A patch of exposed hydrophobic side chains bordered by charged ones poses a double problem: a binder has to cover the nonpolar surface while accommodating polar groups that are otherwise content in water. The site here, on a DNA-binding protein from Pseudomonadota, was of that kind, assembled from helices, strands and loops. The binder was a nanobody. All structures were predicted and all rankings were computed from their interfaces, so nothing here was measured.

Target sequence: MNKAILINTEMIERDLFERHGPMISDDALRIALGYRSMDAFRQALTRKTVPIPIFSVENRRGKYALVKDLAFWLAKQRNESIQ

Starting nanobody: EVQLLESGGGEVQPGGSLRLSCAASGFTYKILYMSWYRQAPGKQREWVSTIDDSGIHTYAESVKGRFTISRDNAKNTLYLQMSSLRAEDTAVYYCAAIVLIGYSDYGNQPPLSAYWGQGTLVTVKP

Predicted starting complex, target first:
């Protein structure tokens, strides 16, 4: 694993954790992943094209991800865009 | 049935202390994170503190040095010791847990789920 990706993941995770704690959901999650709308996000969930693991809250609506997983994915996107 | 039940809320003077509890029951799977969140009227829910399954504590910047999170693993009970309370701490406090459970909608991903309690009110008054 690229050392720069690990360092950037820790920085991004820290910032995300301050706002969201260990998990992020719904509109905040959609925005961080770059979907234009909740409909686009829901379609991606249905097609299984969302790039990080998604889970649900028992007996409640909403789609969640771990901040750790989102931070790693974002760090990878930054590293690829710099090249 | 999985339940998270918060208690210990109430009214307190500025500078005072309260201890919140969150009793967890009905869990048959490993709890990875237990957290406190809070929501003041008309505001978004905000993260307060988390303890993970290794016992690592993290805190939002606004509560560092004033709040202490702890967990009794034998009783599956989460605590939040709050001190030096301020008017800005007035909110409904929620307990949350992230657990490993069965399959998720995303197929081959680790099976995770989250649970929320119903909340306990903390009011800091003059």
């Amino acid at each position: 694993m690229n050392k720069a990706i690990l360092i950037n993941t820790e920085m991004i995770e820290r910032d995300l954790f301050e706002r969201h704690g260990p998990m992020i959901s719904d509109d905040a999650l959609r925005i961080a992943l770059g979907y234009r709308s909740m409909d686009a996000f829901r379609q991606a969930l249905t097609r299984k094209t969302v790039p990080i693991p998604i889970f649900s809250v028992e007996n409640r609506r909403g789609k969640y991800a771990l901040v750790k997983d989102l931070a790693f994915w974002l760090a990878k996107q930054r590293n690829e865009s710099i090249q | 049935e999985v339940q998270l039940l918060e208690s210990g809320g109430g009214e307190v003077q500025p500078g005072g202390s309260l201890r919140l509890s969150c009793a967890a029951s009905g869990f048959t799977y490993k709890i990875l994170y237990m957290s406190w969140y809070r929501q003041a009227p008309g505001k978004q829910r905000e993260w307060v503190s988390t303890i993970d399954d290794s016992g690592i504590h993290t805190y939002a910047e606004s509560v560092k040095g004033r709040f202490t999170i702890s967990r009794d693993n034998a009783k599956n009970t989460l605590y939040l010791q709050m001190s030096s309370l301020r008017a800005e701490d007035t909110a409904v406090y929620y307990c949350a847990a992230i657990v490993l459970i069965g399959y998720s909608d995303y197929g081959n991903q680790p099976p995770l789920s989250a649970y929320w309690g119903q909340g306990t009110l903390v009011t800091v008054k003059p």

Numbering runs sequentially along each chain and follows no antibody scheme. In the starting model, which served as the initial lead, the nanobody used its framework as well as its CDR loops. Its Trp47 lay against target Phe17, Glu18, His20 and Gly21, its Tyr37 hydrogen-bonded to the backbone of target His20, and its Trp116 covered target Met23, Val57 and Arg60.

## Ser35Gly

Ser35, in the binder's CDR1, only grazed target Pro22. With glycine there, the variant ranked far lower, and the prediction could not place it reliably on the target. So small a contact hardly explains the drop; glycine may instead have loosened the local structure supporting neighbouring interface residues.

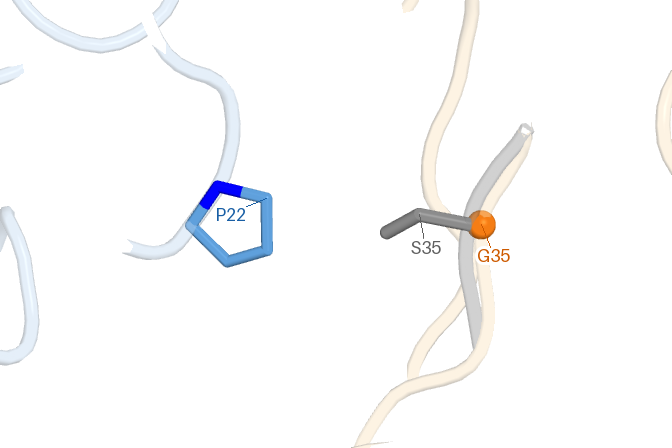
Ser35Gly near target Pro22, with the variant laid onto the earlier pose, the old side chain in gray, the new residue in orange and the target in blue. Only one of the repeated predictions is pictured each time, with dashes for its possible hydrogen bonds; the description keeps to bonds found in a majority of the models.

## Ile98Tyr and Gln109Asp

This variant paired two CDR3 replacements. Ile98 had rested on target Pro22, Met23 and Leu66, and Gln109 on target Pro53. It came out far behind the starting design, with no dependable binding orientation. Tyrosine may have crowded the hydrophobic patch, or aspartate may have brought an unwelcome charge, but the two effects could not be separated.

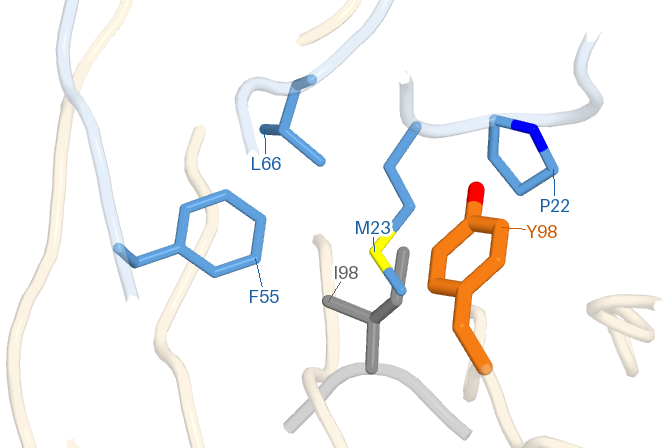
Ile98Tyr with target Pro22, Met23, Phe55 and Leu66.

## Asp105Asn

Asp105 in CDR3 had no consistent contact with the target, and exchanging its carboxylate for an amide left the ranking essentially unchanged. Asparagine found no partner either, so the charge here seemed to matter little. The starting design remained the current lead.

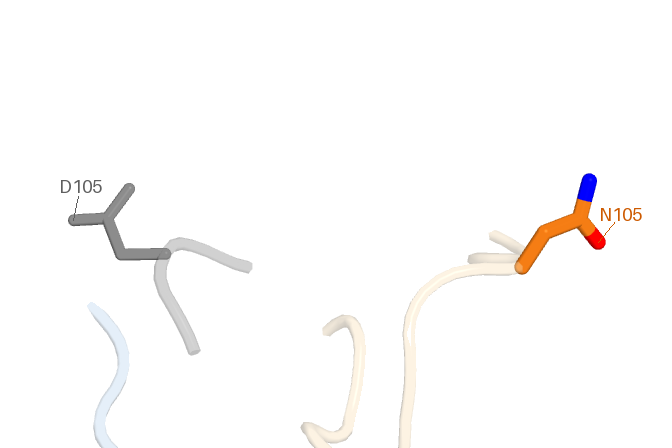
Asp105Asn, with the old binder laid onto the new pose and no target residue near enough to draw.

## Gln109Arg

Binder Gln109, lying against target Pro53, was next replaced by arginine. The variant ranked higher and became the current lead. Arg109 formed a salt bridge with target Asp69, which suggests that a long, positively charged side chain could exploit an acidic group that glutamine had left unused.

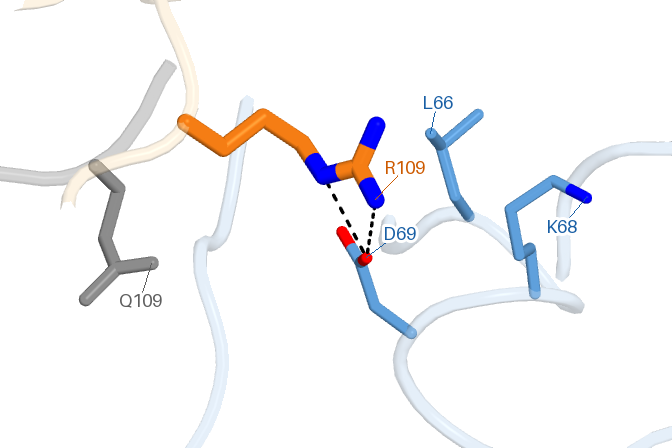
Gln109Arg with target Leu66, Lys68 and Asp69, the old binder laid onto the new pose.

## Arg109Met

Methionine then took the place of binder Arg109, the partner of target Asp69. This variant fell behind the current lead in the prediction. Met109 merely brushed target Pro53 and Asp69, and binder Tyr33 lost a contact it had been making with target Phe17. Methionine is long and flexible but uncharged, so reach alone was apparently no substitute for the guanidinium group.

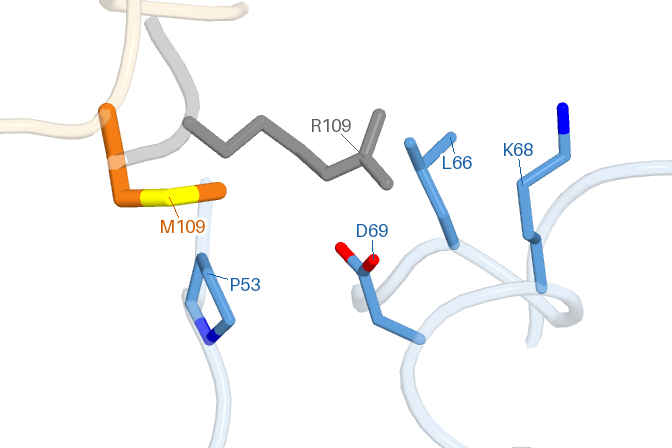
Arg109Met with target Pro53, Leu66, Lys68 and Asp69.

## Tyr33Asp

In the current lead, Tyr33 of CDR1 lay across target Phe17, Pro22 and Leu66. Replacing it with aspartate sent the ranking far lower, and no trustworthy complex emerged. The likely cost was twofold: the ring was gone, and a carboxylate, which is expensive to strip of water, faced a nonpolar surface.

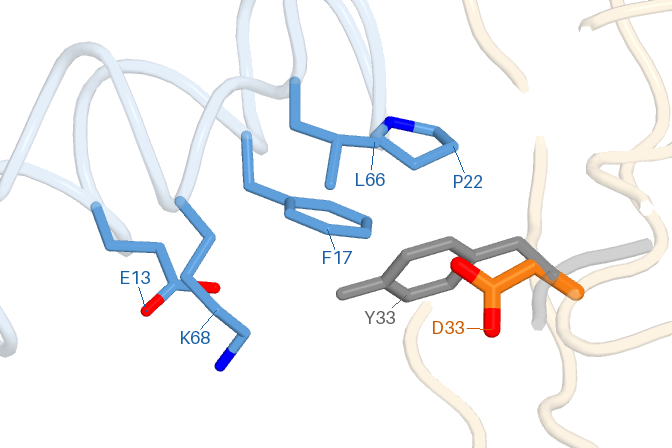
Tyr33Asp laid onto the earlier pose, with target Glu13, Phe17, Pro22, Leu66 and Lys68.

## Arg109Glu

This replacement reversed the charge of the binder residue paired with target Asp69. The variant came out far behind and had no well-defined placement. Repulsion between glutamate and Asp69 is the natural inference, consistent with the order at this position: positive arginine ahead, the neutral residues behind, and glutamate far behind.

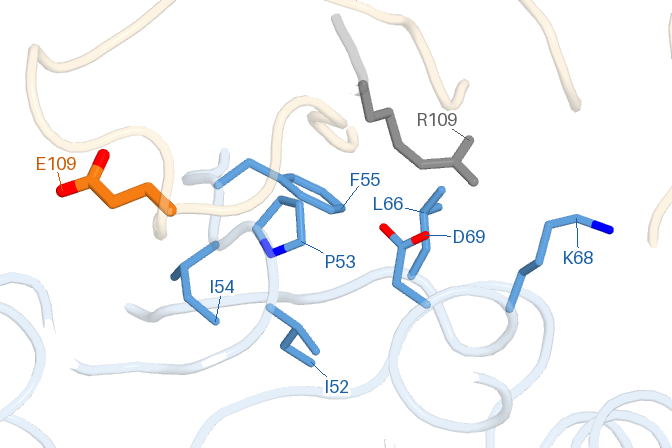
Arg109Glu laid onto the earlier pose, among target residues including Pro53, Lys68 and Asp69.

## Tyr33Trp

Binder Tyr33, against target Phe17, Pro22 and Leu66, was exchanged for tryptophan. The result ranked far below the current lead, and its position on the target was uncertain. Aromatic character was evidently not enough. The larger indole may not have fitted the space, and it also lacks tyrosine's hydroxyl.

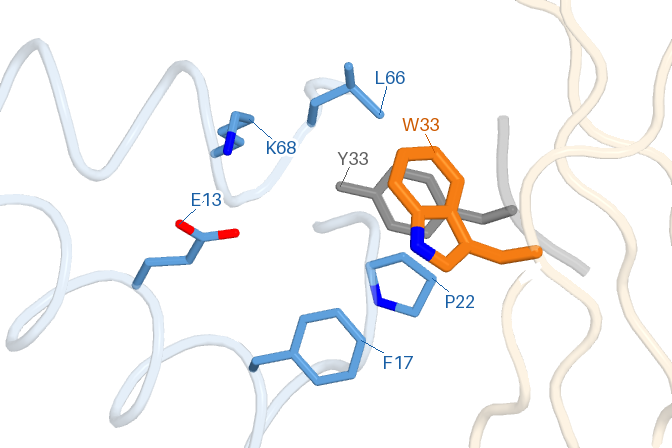
Tyr33Trp with target Glu13, Phe17, Pro22, Leu66 and Lys68.

## Thr58Arg

Thr58 in CDR2 made only glancing contact with target Phe17. With arginine in its place, the variant came out ahead and became the current lead, carrying Arg109 with it. Arg58 lay along Phe17 and formed a salt bridge with target Glu13, one helical turn away. Arginine probably suited this spot because it offered both a surface for the ring and a charge for the carboxylate.

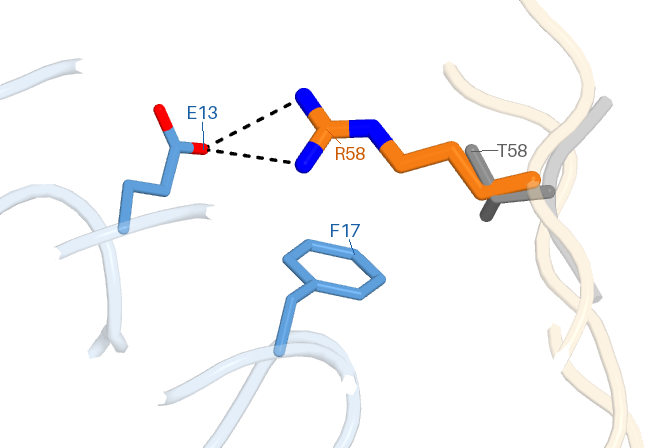
Thr58Arg with target Glu13 and Phe17.

## Pro111Arg and Leu112Tyr

Two neighbours in CDR3 changed together. Pro111 had no regular target partner, while Leu112 sat on target Phe55 and Leu66. The pair ranked higher, and both replacements joined the current lead.

Arg111 made no persistent contact, whereas Tyr112 kept the leucine's partners and added target Pro53. Binder Arg109 also rearranged, giving up its salt bridge with Asp69 to rest on Pro53 and hydrogen-bond to the backbone of target Val50 and Ile52. The broader tyrosine is a plausible source of the gain, but removing proline could have reshaped the loop, and neither replacement was tried alone.

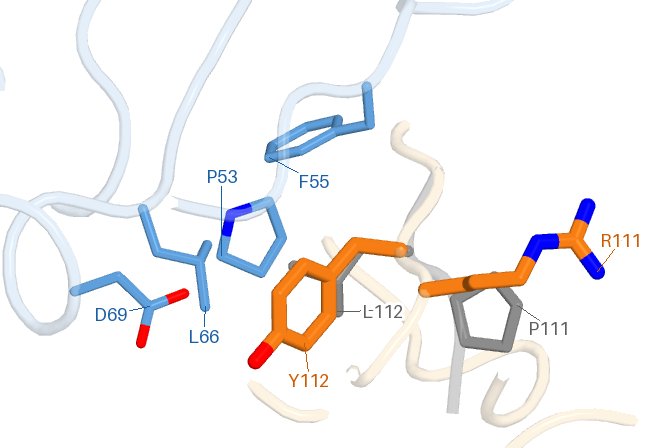
Leu112Tyr and Pro111Arg with target Pro53, Phe55, Leu66 and Asp69.

## Tyr33Leu

Leucine was tried in place of binder Tyr33, which still spanned target Phe17, Pro22 and Leu66. The prediction put this variant far behind. Leu33 reached only Pro22, suggesting that a shorter hydrophobic side chain could not cover the patch as the flat ring had.

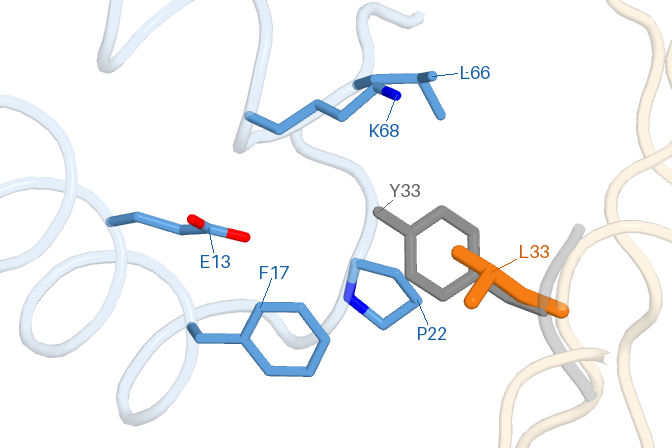
Tyr33Leu with target Glu13, Phe17, Pro22, Leu66 and Lys68.

## Ala114Arg

Ala114 in CDR3 nestled against target Met23 and Phe55, and its backbone hydrogen-bonded to that of target Glu58. The arginine variant ranked far lower. Arg114 kept only the Met23 contact, and the disturbance spread: binder Tyr37 and Trp47 lost their contacts with target His20, and binder Ile98 parted from target Leu66.

Binder Arg58 gained a salt bridge with target Glu10 and extra contact with Glu13, but these did not compensate. Most likely the long side chain could not fit where the backbones approached closely, and it shifted the nanobody.

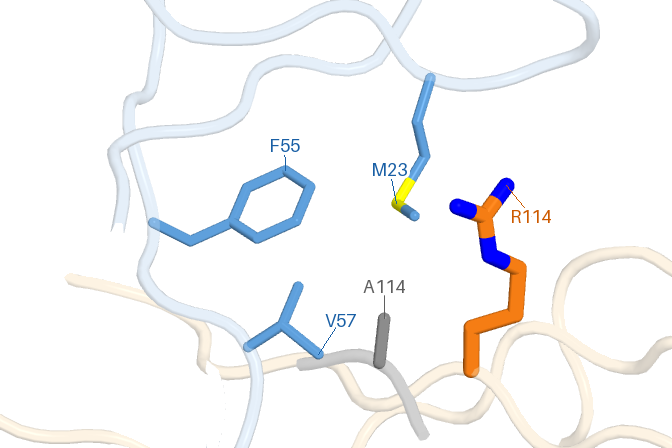
Ala114Arg with target Met23, Phe55 and Val57.

## Tyr106Ser

Tyr106, a CDR3 residue with no sustained target contact, was cut down to serine. The variant ranked about level with the current lead and was not carried forward. Ser106 did not engage the target either, so the ring appeared to contribute little to the modelled interface.

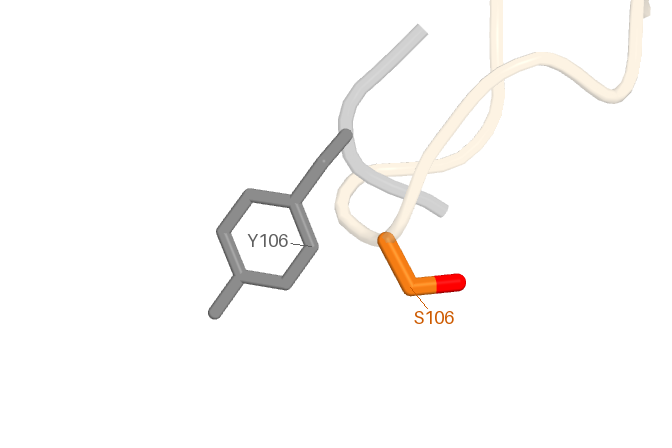
Tyr106Ser, with no target residue close enough to be shown.

## Arg58Leu and Ala114Lys

Binder Arg58 had engaged target Glu13 and Phe17, while binder Ala114 had met target Met23, Phe55 and the Glu58 backbone. With leucine and lysine in their respective places, the variant came out far behind, without a reliable docking arrangement. Leucine cannot form a salt bridge, and lysine may have crowded position 114 as arginine seemed to, but their shares of the loss are unknown.

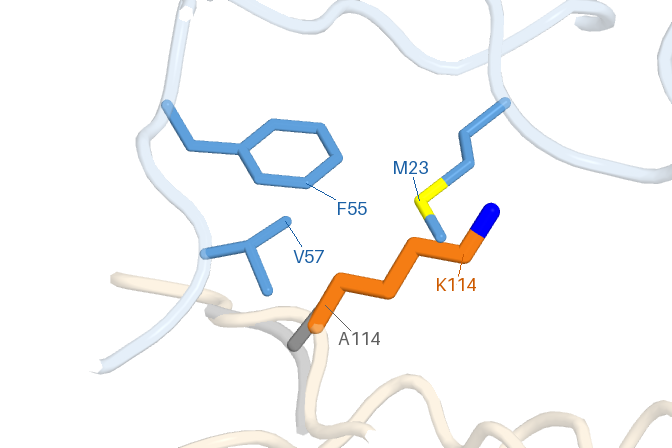
Ala114Lys laid onto the earlier pose, with target Met23, Phe55 and Val57.

## Tyr33Val

Valine replaced binder Tyr33 at its contact with target Phe17, Pro22 and Leu66. The ranking was far lower. Val33 touched only Pro22, and binder Arg109 lost its contacts with target Val50, Ile52 and Pro53. Since smaller, larger and charged replacements had all fallen far behind, the position seemed to depend on tyrosine's particular size and shape.

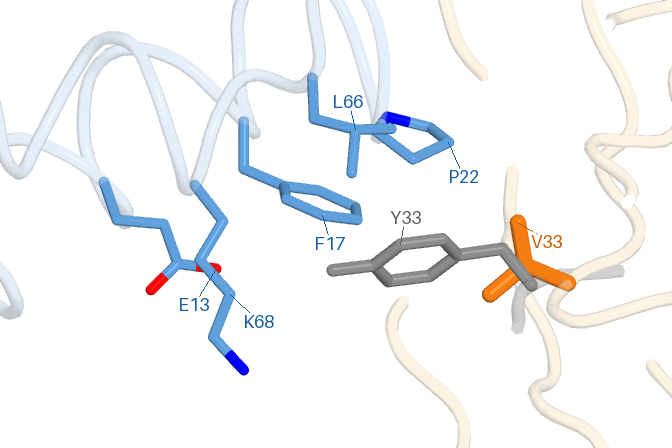
Tyr33Val with target Glu13, Phe17, Pro22, Leu66 and Lys68.

## Arg58Gln

Binder Arg58, paired with target Glu13 and lying along Phe17, was changed to glutamine. This variant ranked lower than the current lead. Gln58 retained the Phe17 contact but not the salt bridge, supporting the inference that charge was part of arginine's advantage.

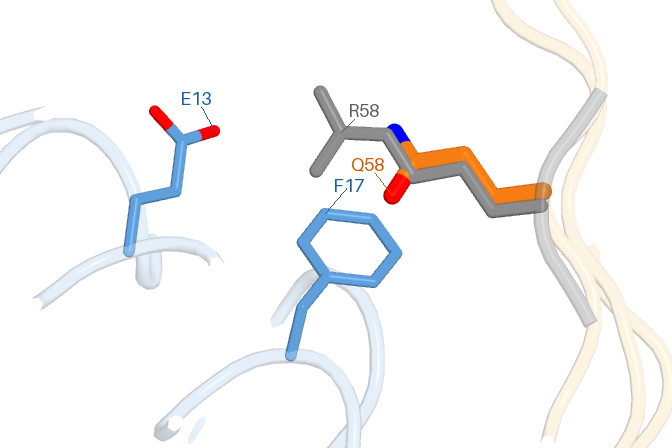
Arg58Gln with target Glu13 and Phe17.

## The resulting design

The best design overall carried Thr58Arg, Gln109Arg, Pro111Arg and Leu112Tyr. It ranked far higher than the start, and its interface was predicted with confidence.

Final sequence: EVQLLESGGGEVQPGGSLRLSCAASGFTYKILYMSWYRQAPGKQREWVSTIDDSGIHRYAESVKGRFTISRDNAKNTLYLQMSSLRAEDTAVYYCAAIVLIGYSDYGNRPRYSAYWGQGTLVTVKP

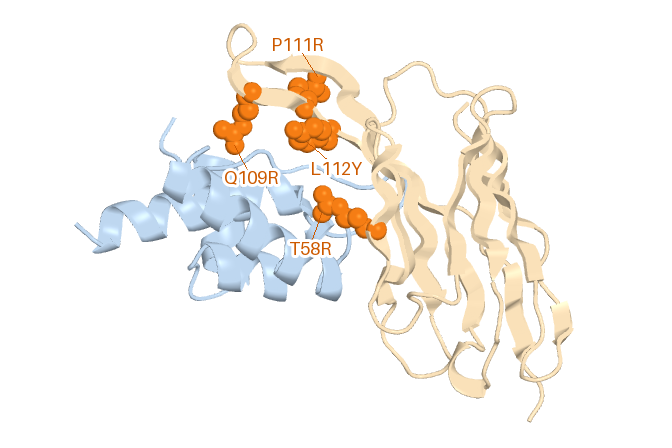
The whole final complex, with the target in pale blue, the binder in pale orange and the side chains that differ from the start as orange spheres.

## What this target wants

The predictions favored a close fit to the hydrophobic centre: tyrosine at binder position 33 across target Phe17, Pro22 and Leu66, and a small alanine at 114 beside the target's Glu58 backbone. Binder Ile98 and Tyr112 extended that cover, although each position was changed only as part of a pair. Framework Tyr37, Trp47 and Trp116 also contacted the target but were never varied.

At the rim, the predictions favored arginine at binder position 58, reaching target Glu13, and at 109, meeting either target Asp69 or the backbone of Val50 and Ile52. Binder positions 105 and 106 tolerated the replacements tried. The changes to avoid, as modelled, were glycine at 35, loss of the positive charge at 58 or 109, especially an acid at 109, a long basic side chain at 114, and any of the tested substitutes for Tyr33.